The target was a SnoaL-like domain-containing protein from Paraburkholderia.

Target sequence: MNDRQMREVLDAHWRASSAGNLDAEHDIYADGVVCEYPQSGERIVGRSNLQALRGYHPDKPSGFGVRRIQGSGNLWVTEYTIDYKTQTALVVSIMEFADGKVVRETQYFSEPFDAPQWRMQWVEARR

Starting nanobody, numbered sequentially along its chain: QVQLQESGGGSVQAGGSLKLSCAASGRTSGIRAMGWFRQAPGQDREFVATIVSRRDIKYADSVKGRFTISRDNAKNTGYLQMNSLKPEDTAVYYCAARERFPFGGGTTFDYWGQGTQVTVSS

Here is the predicted structure of the unmutated complex.
């Protein structure tokens, strides 16, 4: 699969995720995928477990936005946002592919914060 | 370790306004988000508004355009400005706060105030 085809697969995956289509969202994963959350030290082993975890999520997303997809070959990184009822999550997903399927995904989750004053002289606001 | 105290509740005629305050005390430097919830008699507690930062403010659909949440970090105080009040807004209003950023999405609030009554007469 070339990089253009891979980008199309990733676009379809994020559309499925945005729509809450769990079956279509999880088609990208190998059966034995490992998803890691480094911030908690958790690992989710297996596509079935990953899909069950996401289906049990207590908040349903109200919005989903891909900022950008970058990568080549078997290593791809997506920056995106998820809007929940009470917060916005900023997420980085790092996906490693083998044979056209994701075999490892690493996710980092954060939330927005106000810019601190101490560095204001060196920064500008995004439009 | 964080204590929350609401004030500013009361009775008002429909179409009126009230401003609720939520004073936080204790270990307030770790508060990441503040929110307001409400509960009418015989109903479940209902989300009203949250503020994580100026860039992340959420409202329930039923209050959008009428209510404004804000916070003053220097005073460790959150606010809810309620305009164009309706009888349906009658409830006990609770302030909430959280320190933890929930991993994998979704969030719960760690600290809750005692609540303040808001009554809107027709």
């Amino acid at each position: 699969m070339n990089d253009r085809q891979m980008r199309e697969v990733l676009d379809a995956h994020w559309r499925a995720s945005s729509a809450g289509n769990l079956d279509a969202e999880h088609d990208i994963y190998a059966d034995g995928v490992v998803c890691e959350y480094p911030q908690s030290g958790e690992r989710i082993v297996g596509r079935s477990n990953l899909q069950a975890l996401r289906g049990y999520h207590p908040d349903k997303p109200s919005g989903f936005g891909v900022r950008r997809i970058q990568g080549s070959g078997n290593l791809w990184v997506t920056e995106y946002t998820i809007d929940y009822k009470t917060q916005t999550a900023l997420v980085v997903s790092i996906m490693e592919f083998a044979d056209g399927k994701v075999v490892r995904e690493t996710q980092y989750f954060s939330e927005p914060f106000d810019a601190p004053q101490w560095r204001m002289q060196w920064v500008e606001a995004r439009r | 370790q964080v204590q929350l105290q609401e004030s500013g509740g009361g009775s008002v005629q429909a179409g009126g306004s009230l401003k609720l305050s939520c004073a936080a005390s204790g270990r307030t430097s770790g508060i990441r988000a503040m929110g307001w919830f409400r509960q009418a008699p015989g109903q479940d507690r209902e989300f009203v508004a949250t503020i994580v930062s100026r860039r992340d403010i959420k409202y329930a659909d039923s209050v959008k355009g009428r209510f404004t949440i804000s916070r003053d970090n220097a005073k460790n105080t959150g606010y809810l400005q309620m305009n164009s009040l309706k009888p349906e807004d009658t409830a006990v209003y609770y302030c909430a706060a959280r320190e933890r950023f929930p991993f994998g999405g979704g969030t719960t609030f760690d600290y809750w105030g005692q609540g303040t009554q808001v009554t809107v007469s027709s």

All structures and binding effects here were computed, and none was tested experimentally.

The first variant put glutamine in place of binder Val52 in CDR2, and leucine, phenylalanine and leucine in place of Phe101, Gly104 and Gly105 in CDR3. Val52 had rested on target Glu111 and Phe101 on target residues 109–111, while both glycines grazed target His57. The variant was predicted to be a far worse binder than the starting design. No reliable pose emerged, though two bulky side chains may have crowded the loop. The starting design remained the template, meaning the best design so far.

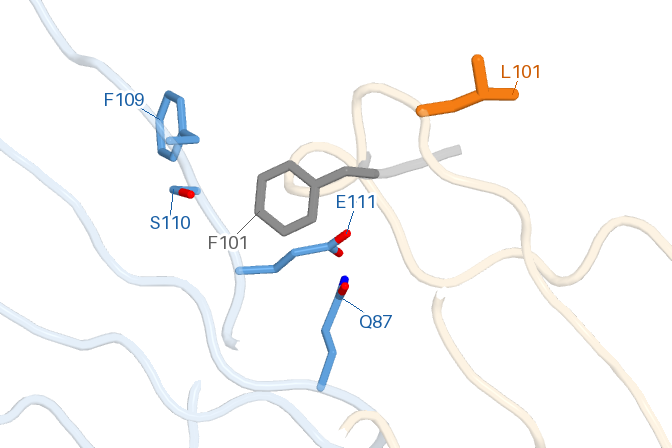
Leucine in place of binder Phe101 near target Phe109 and Glu111, with old side chains gray, new ones orange and target residues blue. Only one of the repeated predictions is pictured each time, with dashes for its possible hydrogen bonds; some don't hold up in repeat predictions, and the text doesn't count them.

Next came valine in place of binder Phe103, which lay against target Phe109, and glutamate in place of Gly105, near target His57. Placed in the template, these left predicted binding about where it was. Valine touched target Tyr37, Gln39 and Phe109, while glutamate made only glancing contacts. A smaller hydrophobic group apparently sufficed here, but neither replacement was kept.

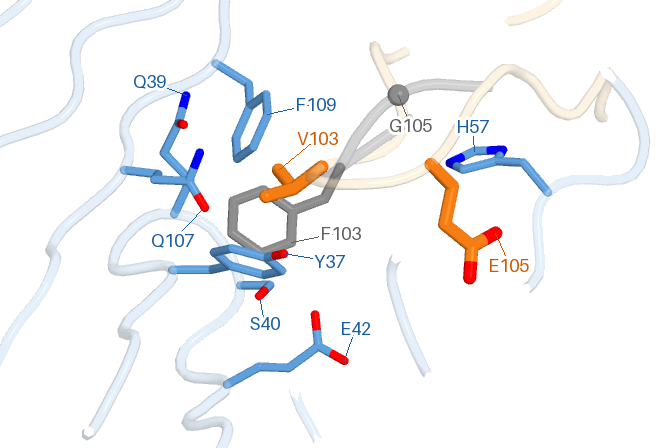
Valine and glutamate at binder positions 103 and 105, with target Tyr37, His57 and Phe109.

Threonine went in place of binder Arg98, which hydrogen-bonded to target Gln87 and formed a salt bridge with target Glu111, together with leucine for Phe103 and valine for Gly105. Introduced into this binder, they severely impaired predicted binding. The pose was uncertain. Threonine lacks arginine's reach and charge, a plausible but unisolated cause.

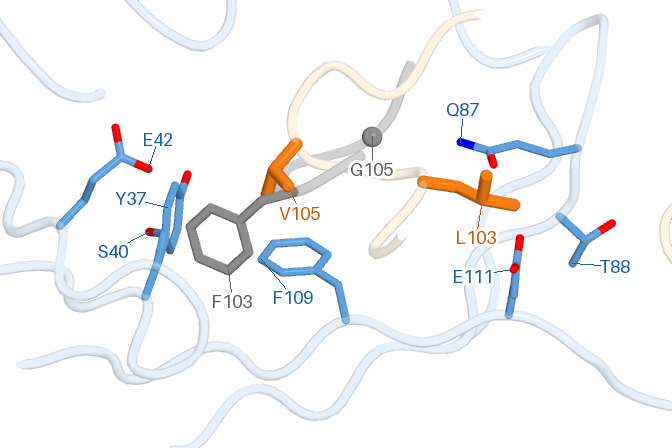
Leucine 103 and valine 105 of the binder, overlaid on the template's pose near target Tyr37 and Phe109.

Lysine in place of binder Arg54, whose backbone bonded to target Asp114, was paired with tryptophan in place of Phe103, the neighbor of target Phe109. Compared with the template, this binder showed essentially no change in predicted affinity. Lysine kept the backbone bond, which needs no particular side chain. Tryptophan added target Tyr37 and His57, but binder Phe101 left target Ser110. The template stayed.

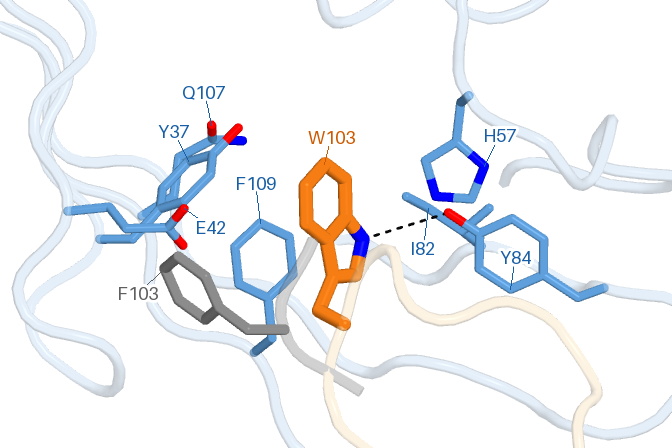
Tryptophan in place of binder Phe103, with target Tyr37, His57 and Phe109.

Another variant had threonine in place of binder Ser53, leucine for Phe101, and phenylalanine for both Gly104 and Thr107. Ser53 had touched target Phe113, while Thr107 lay on target Thr86 and bonded through its backbone to target Asp59. The prediction: binding deteriorated versus the template. No dependable pose explained why, although the replacements at 101 and 104 were shared with the first variant.

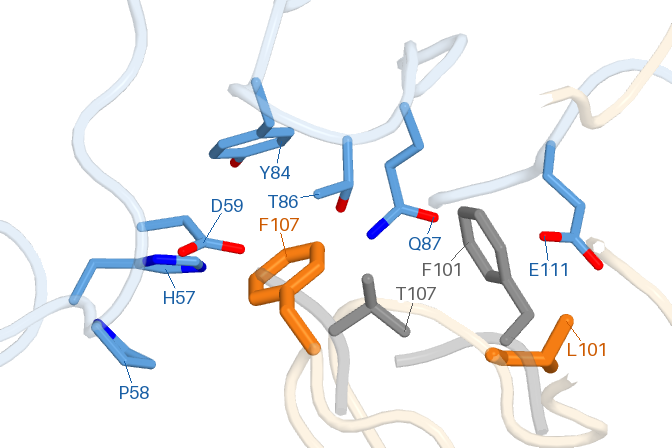
Phenylalanine 107 and leucine 101 of the binder, with target Asp59, Thr86 and Glu111.

Tryptophan in place of binder Thr50, which hydrogen-bonded to the backbone of target Thr86, came with lysine for Arg98, the partner of target Gln87 and Glu111, and valine for Phe103. Binding-wise, the variant was predicted to be heavily impaired. Its placement was unresolved. Since valine had been tolerated earlier, suspicion fell on the bulky tryptophan or on lysine's more limited hydrogen bonding.

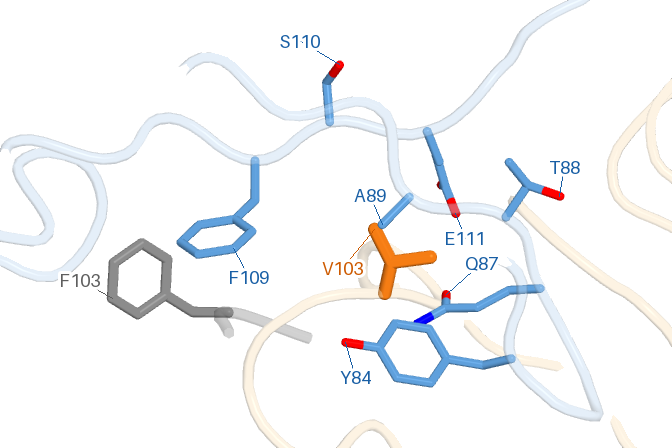
Valine in place of binder Phe103, overlaid on the template's pose near target Ala89 and Phe109.

The next variant placed threonine at binder Ser53, glutamate at Arg54, proline at Gly104 and aspartate at Thr108. The first three had met target Phe113, Asp114 and His57 respectively, and Thr108 had no steady partner. This variant was a better predicted binder and became the template. Proline nestled against target Tyr37, His57 and Phe109, threonine spanned target residues 112–114, and glutamate only brushed target Asp114. Binder Phe101 moved from target Phe109 and Ser110 to Tyr84. Proline may have stiffened CDR3 while supplying a compact surface for the aromatic rings, though the four replacements shared the credit.

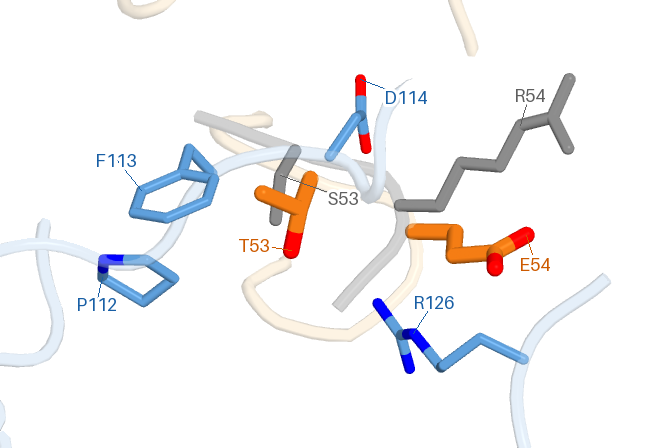
Threonine 53 and glutamate 54 of the binder, with target Pro112, Phe113 and Asp114.

Leucine then went in place of binder Val52, now skimming target Gln87 and Pro112, and asparagine in place of Gly105, whose backbone bonded to target Asp59 and Tyr84. In the template, they shifted predicted binding unfavorably. Leucine reached target Glu111 and Pro112, but asparagine merely grazed target Pro58, and binder Phe103 lost target Gln87 and Glu111. The lost backbone bonds probably mattered in this setting.

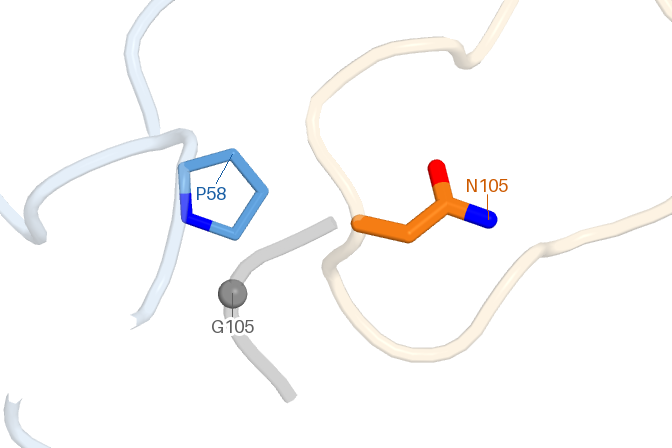
Asparagine in place of binder Gly105 near target Pro58, with the template overlaid on the variant's pose.

Glycine in place of binder Pro104, which sat on target Tyr37, His57 and Phe109, accompanied leucines for Ile57 and Pro102 and serine for Thr107, none of which had steady contacts. Once introduced, they impaired predicted binding. Glycine and Leu102 made backbone bonds to target His57 and Gln87 respectively, but binder Phe101 and Phe103 both left target Tyr84. Removing two prolines may have loosened the loop.

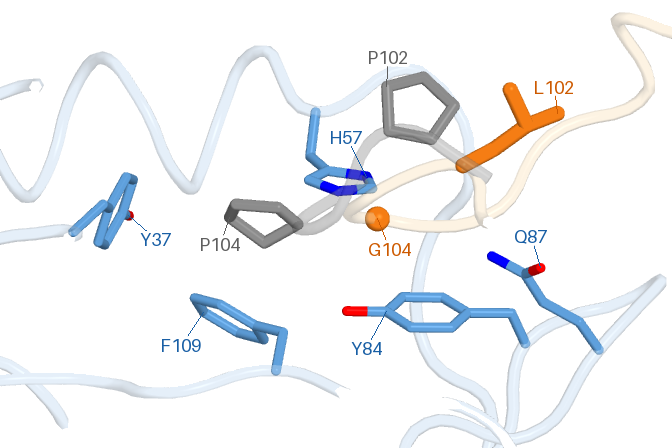
Glycine 104 and leucine 102 of the binder, with target Tyr37, His57, Gln87 and Phe109.

Glutamate in place of binder Pro102, which lacked a steady partner, was combined with asparagine in place of Gly105, still bonded to target Asp59 and Tyr84. Relative to the template, this binder showed a gain in predicted affinity and was carried forward. Asparagine kept the backbone bond to target Asp59 and added bonds to the backbones of target Leu53 and Tyr56. Binder Arg55 gained a backbone bond to target Asp114, while Arg98 lost its salt bridge. Glutamate held no lasting contact, but given asparagine's earlier result, it may have let the loop position that amide better.

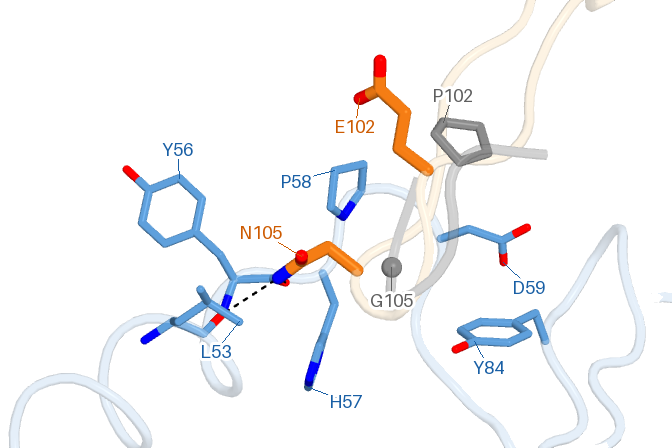
Asparagine 105 and glutamate 102 of the binder, with target Leu53, Tyr56 and Asp59.

Leucine went in place of binder Phe101, then against target Asp59, Tyr84 and Gln87, and histidine in place of Phe103, against target Tyr84, Gln87, Ala89, Phe109 and Glu111. The modeled result: binding deteriorated sharply versus the template. Leucine touched only target Ser110, and histidine found no steady partner. A smaller group and a more polar ring apparently could not cover this broad surface.

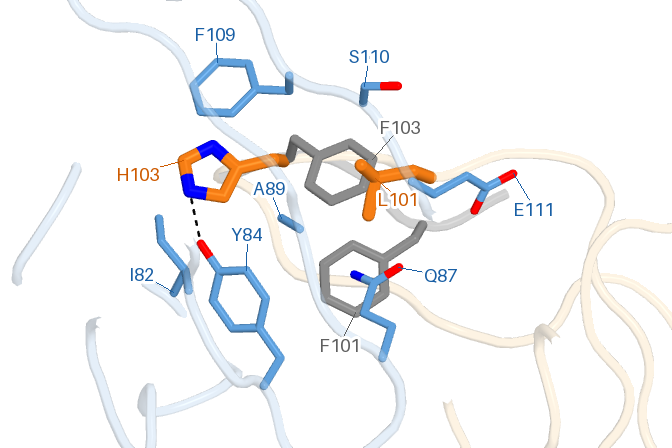
Histidine 103 and leucine 101 of the binder, with target Tyr84, Ala89 and Phe109.

Isoleucine, methionine, tyrosine and asparagine were tried in place of binder Arg55, Asp56, Phe103 and Pro104. Arg55 had bonded to target Asp114 and Asp56 to target Thr88, while the other two shared target Phe109. In predicted binding, the variant was badly impaired. No credible pose was found, leaving the cause open, though methionine could not reproduce aspartate's hydrogen bonding.

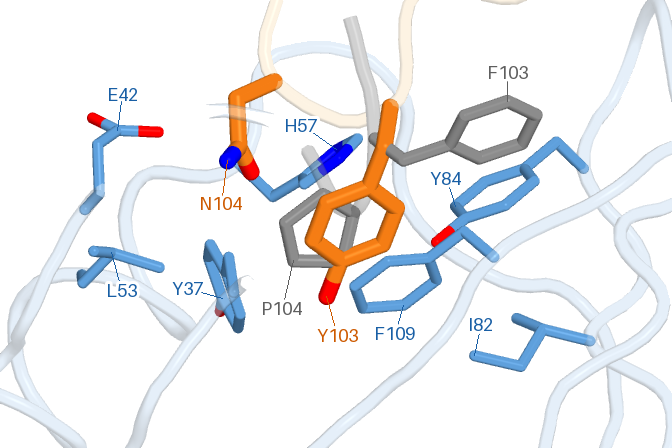
Tyrosine 103 and asparagine 104 of the binder, with target Tyr37, Tyr84 and Phe109.

A further variant had valine in place of binder Thr53, asparagine for Arg98, tyrosine for Phe101 and threonine for Asp108. Arg98 had bonded to target Thr86 and Gln87, Phe101 had covered target Asp59, Tyr84 and Gln87, and the others had made light contacts. It was a far worse predicted binder than the template. Asparagine held no steady contact, probably being too short, and tyrosine moved to target Glu111. Closer packing by valine on target residues 112–114 and by threonine on target Pro58 did not compensate.

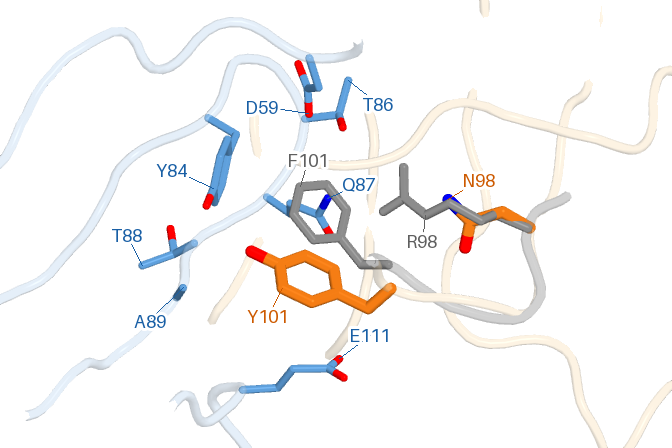
Tyrosine 101 and asparagine 98 of the binder, with target Tyr84, Thr86, Gln87 and Glu111.

Leucine in place of binder Val52, now resting on target Gln87, came with aspartate for Ser29, a CDR1 residue without steady contacts, and serine for Thr107, which skirted target Pro58 and Asp59. Together they shifted predicted binding favorably and gave the new template. Leucine spanned target Gln87 and Glu111, while the other two added no contacts. Its extra length may have helped, although leucine 52 and serine 107 had each appeared in weaker variants, so context seemed to matter.

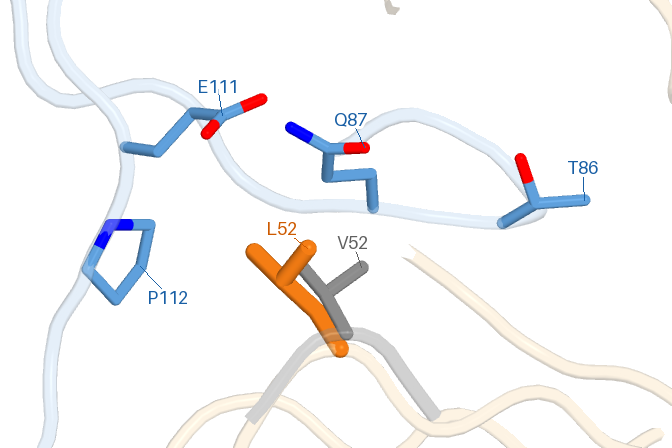
Leucine in place of binder Val52, with target Gln87 and Glu111.

Phenylalanine, proline, arginine and lysine went in place of binder Thr50, Ser107, Asp108 and Phe109. Thr50 and Phe109 had both pressed on target Thr86, and the other two had brushed target Pro58. Introduced together, they greatly impaired predicted binding. The pose was unreliable, but as with tryptophan earlier, a ring at 50 removed a hydrogen-bonding hydroxyl and may have crowded target Thr86.

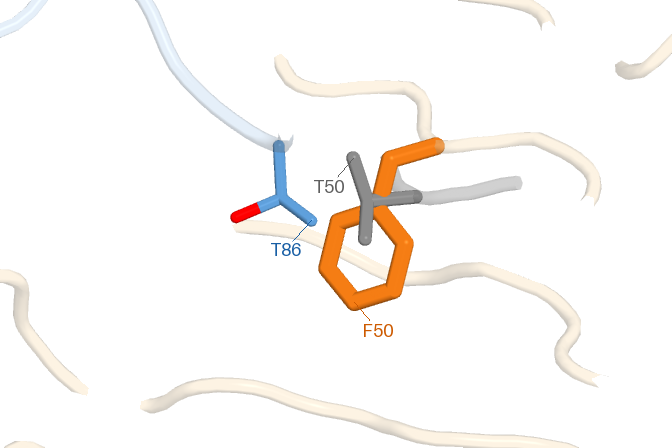
Phenylalanine in place of binder Thr50, beside target Thr86.

Valine in place of binder Leu52, arginine for Glu54 and glycine for Pro104 restored three starting residues, alongside serine for Asp108. These positions had touched target Gln87 and Glu111, Asp114, Tyr37 and Phe109, and Pro58, respectively. Against the template, this binder showed a large loss of predicted affinity. The pose shifted, the new residues made faint contacts at most, and binder Asp56 lost its bond to the backbone of target Thr88. Proline's removal again accompanied a decline, suggesting that it helped seat the loop.

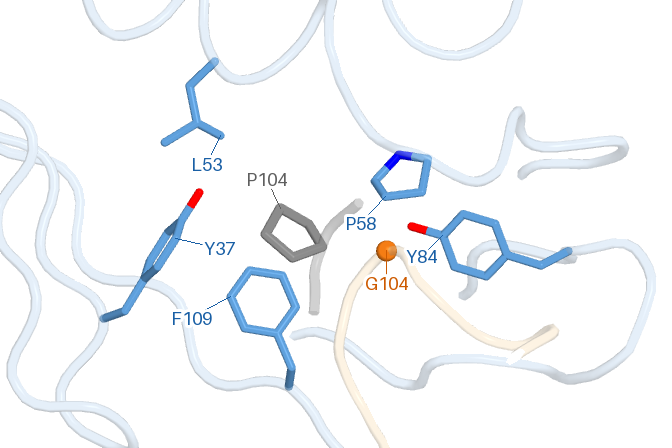
Glycine in place of binder Pro104, with target Tyr37, Tyr84 and Phe109.

The best design overall carried Asp29, Leu52, Thr53, Glu54, Glu102, Pro104, Asn105, Ser107 and Asp108. It was predicted to bind far better than the starting nanobody, with a confidently modeled interface.

Final sequence: QVQLQESGGGSVQAGGSLKLSCAASGRTDGIRAMGWFRQAPGQDREFVATILTERDIKYADSVKGRFTISRDNAKNTGYLQMNSLKPEDTAVYYCAARERFEFPNGSDFDYWGQGTQVTVSS

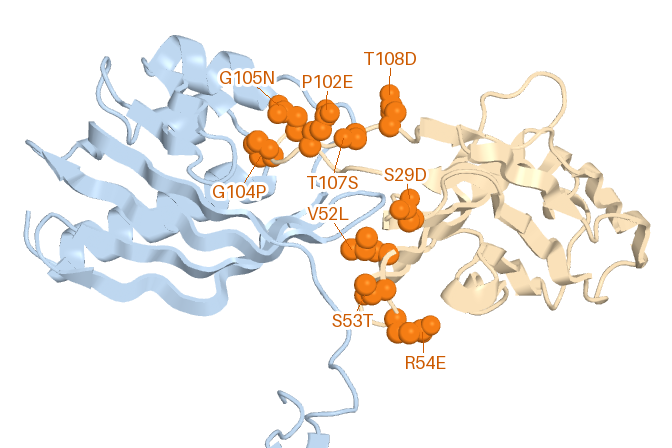
The final complex, with the target pale blue, the binder pale orange and side chains differing from the start as orange spheres.

The predictions favored a polar grip on target residues 83–88. It came from a small hydroxyl at binder 50, aspartate at 56, lysine at 58 to pair with target Asp83, and arginine's long reach at 98, flanked by binder Phe47 and Phe109. On the target surface formed by Tyr37, Tyr84, Ala89 and Phe109, they favored binder phenylalanines at 101 and 103 and a compact proline at 104. Binder Asn105, in company with Glu102, bonded to the target backbone at Leu53, Tyr56 and Asp59. Around target Glu111, binder Leu52 supplied packing and Arg32 a salt bridge, while target Asp114 was held through the binder's backbone at 54 and 55.

The predictions disfavored variants with rings at binder 50, any tested replacement of Arg98 or Phe101, or loss of Pro104. These were always tried alongside other replacements, so each warning remained an inference.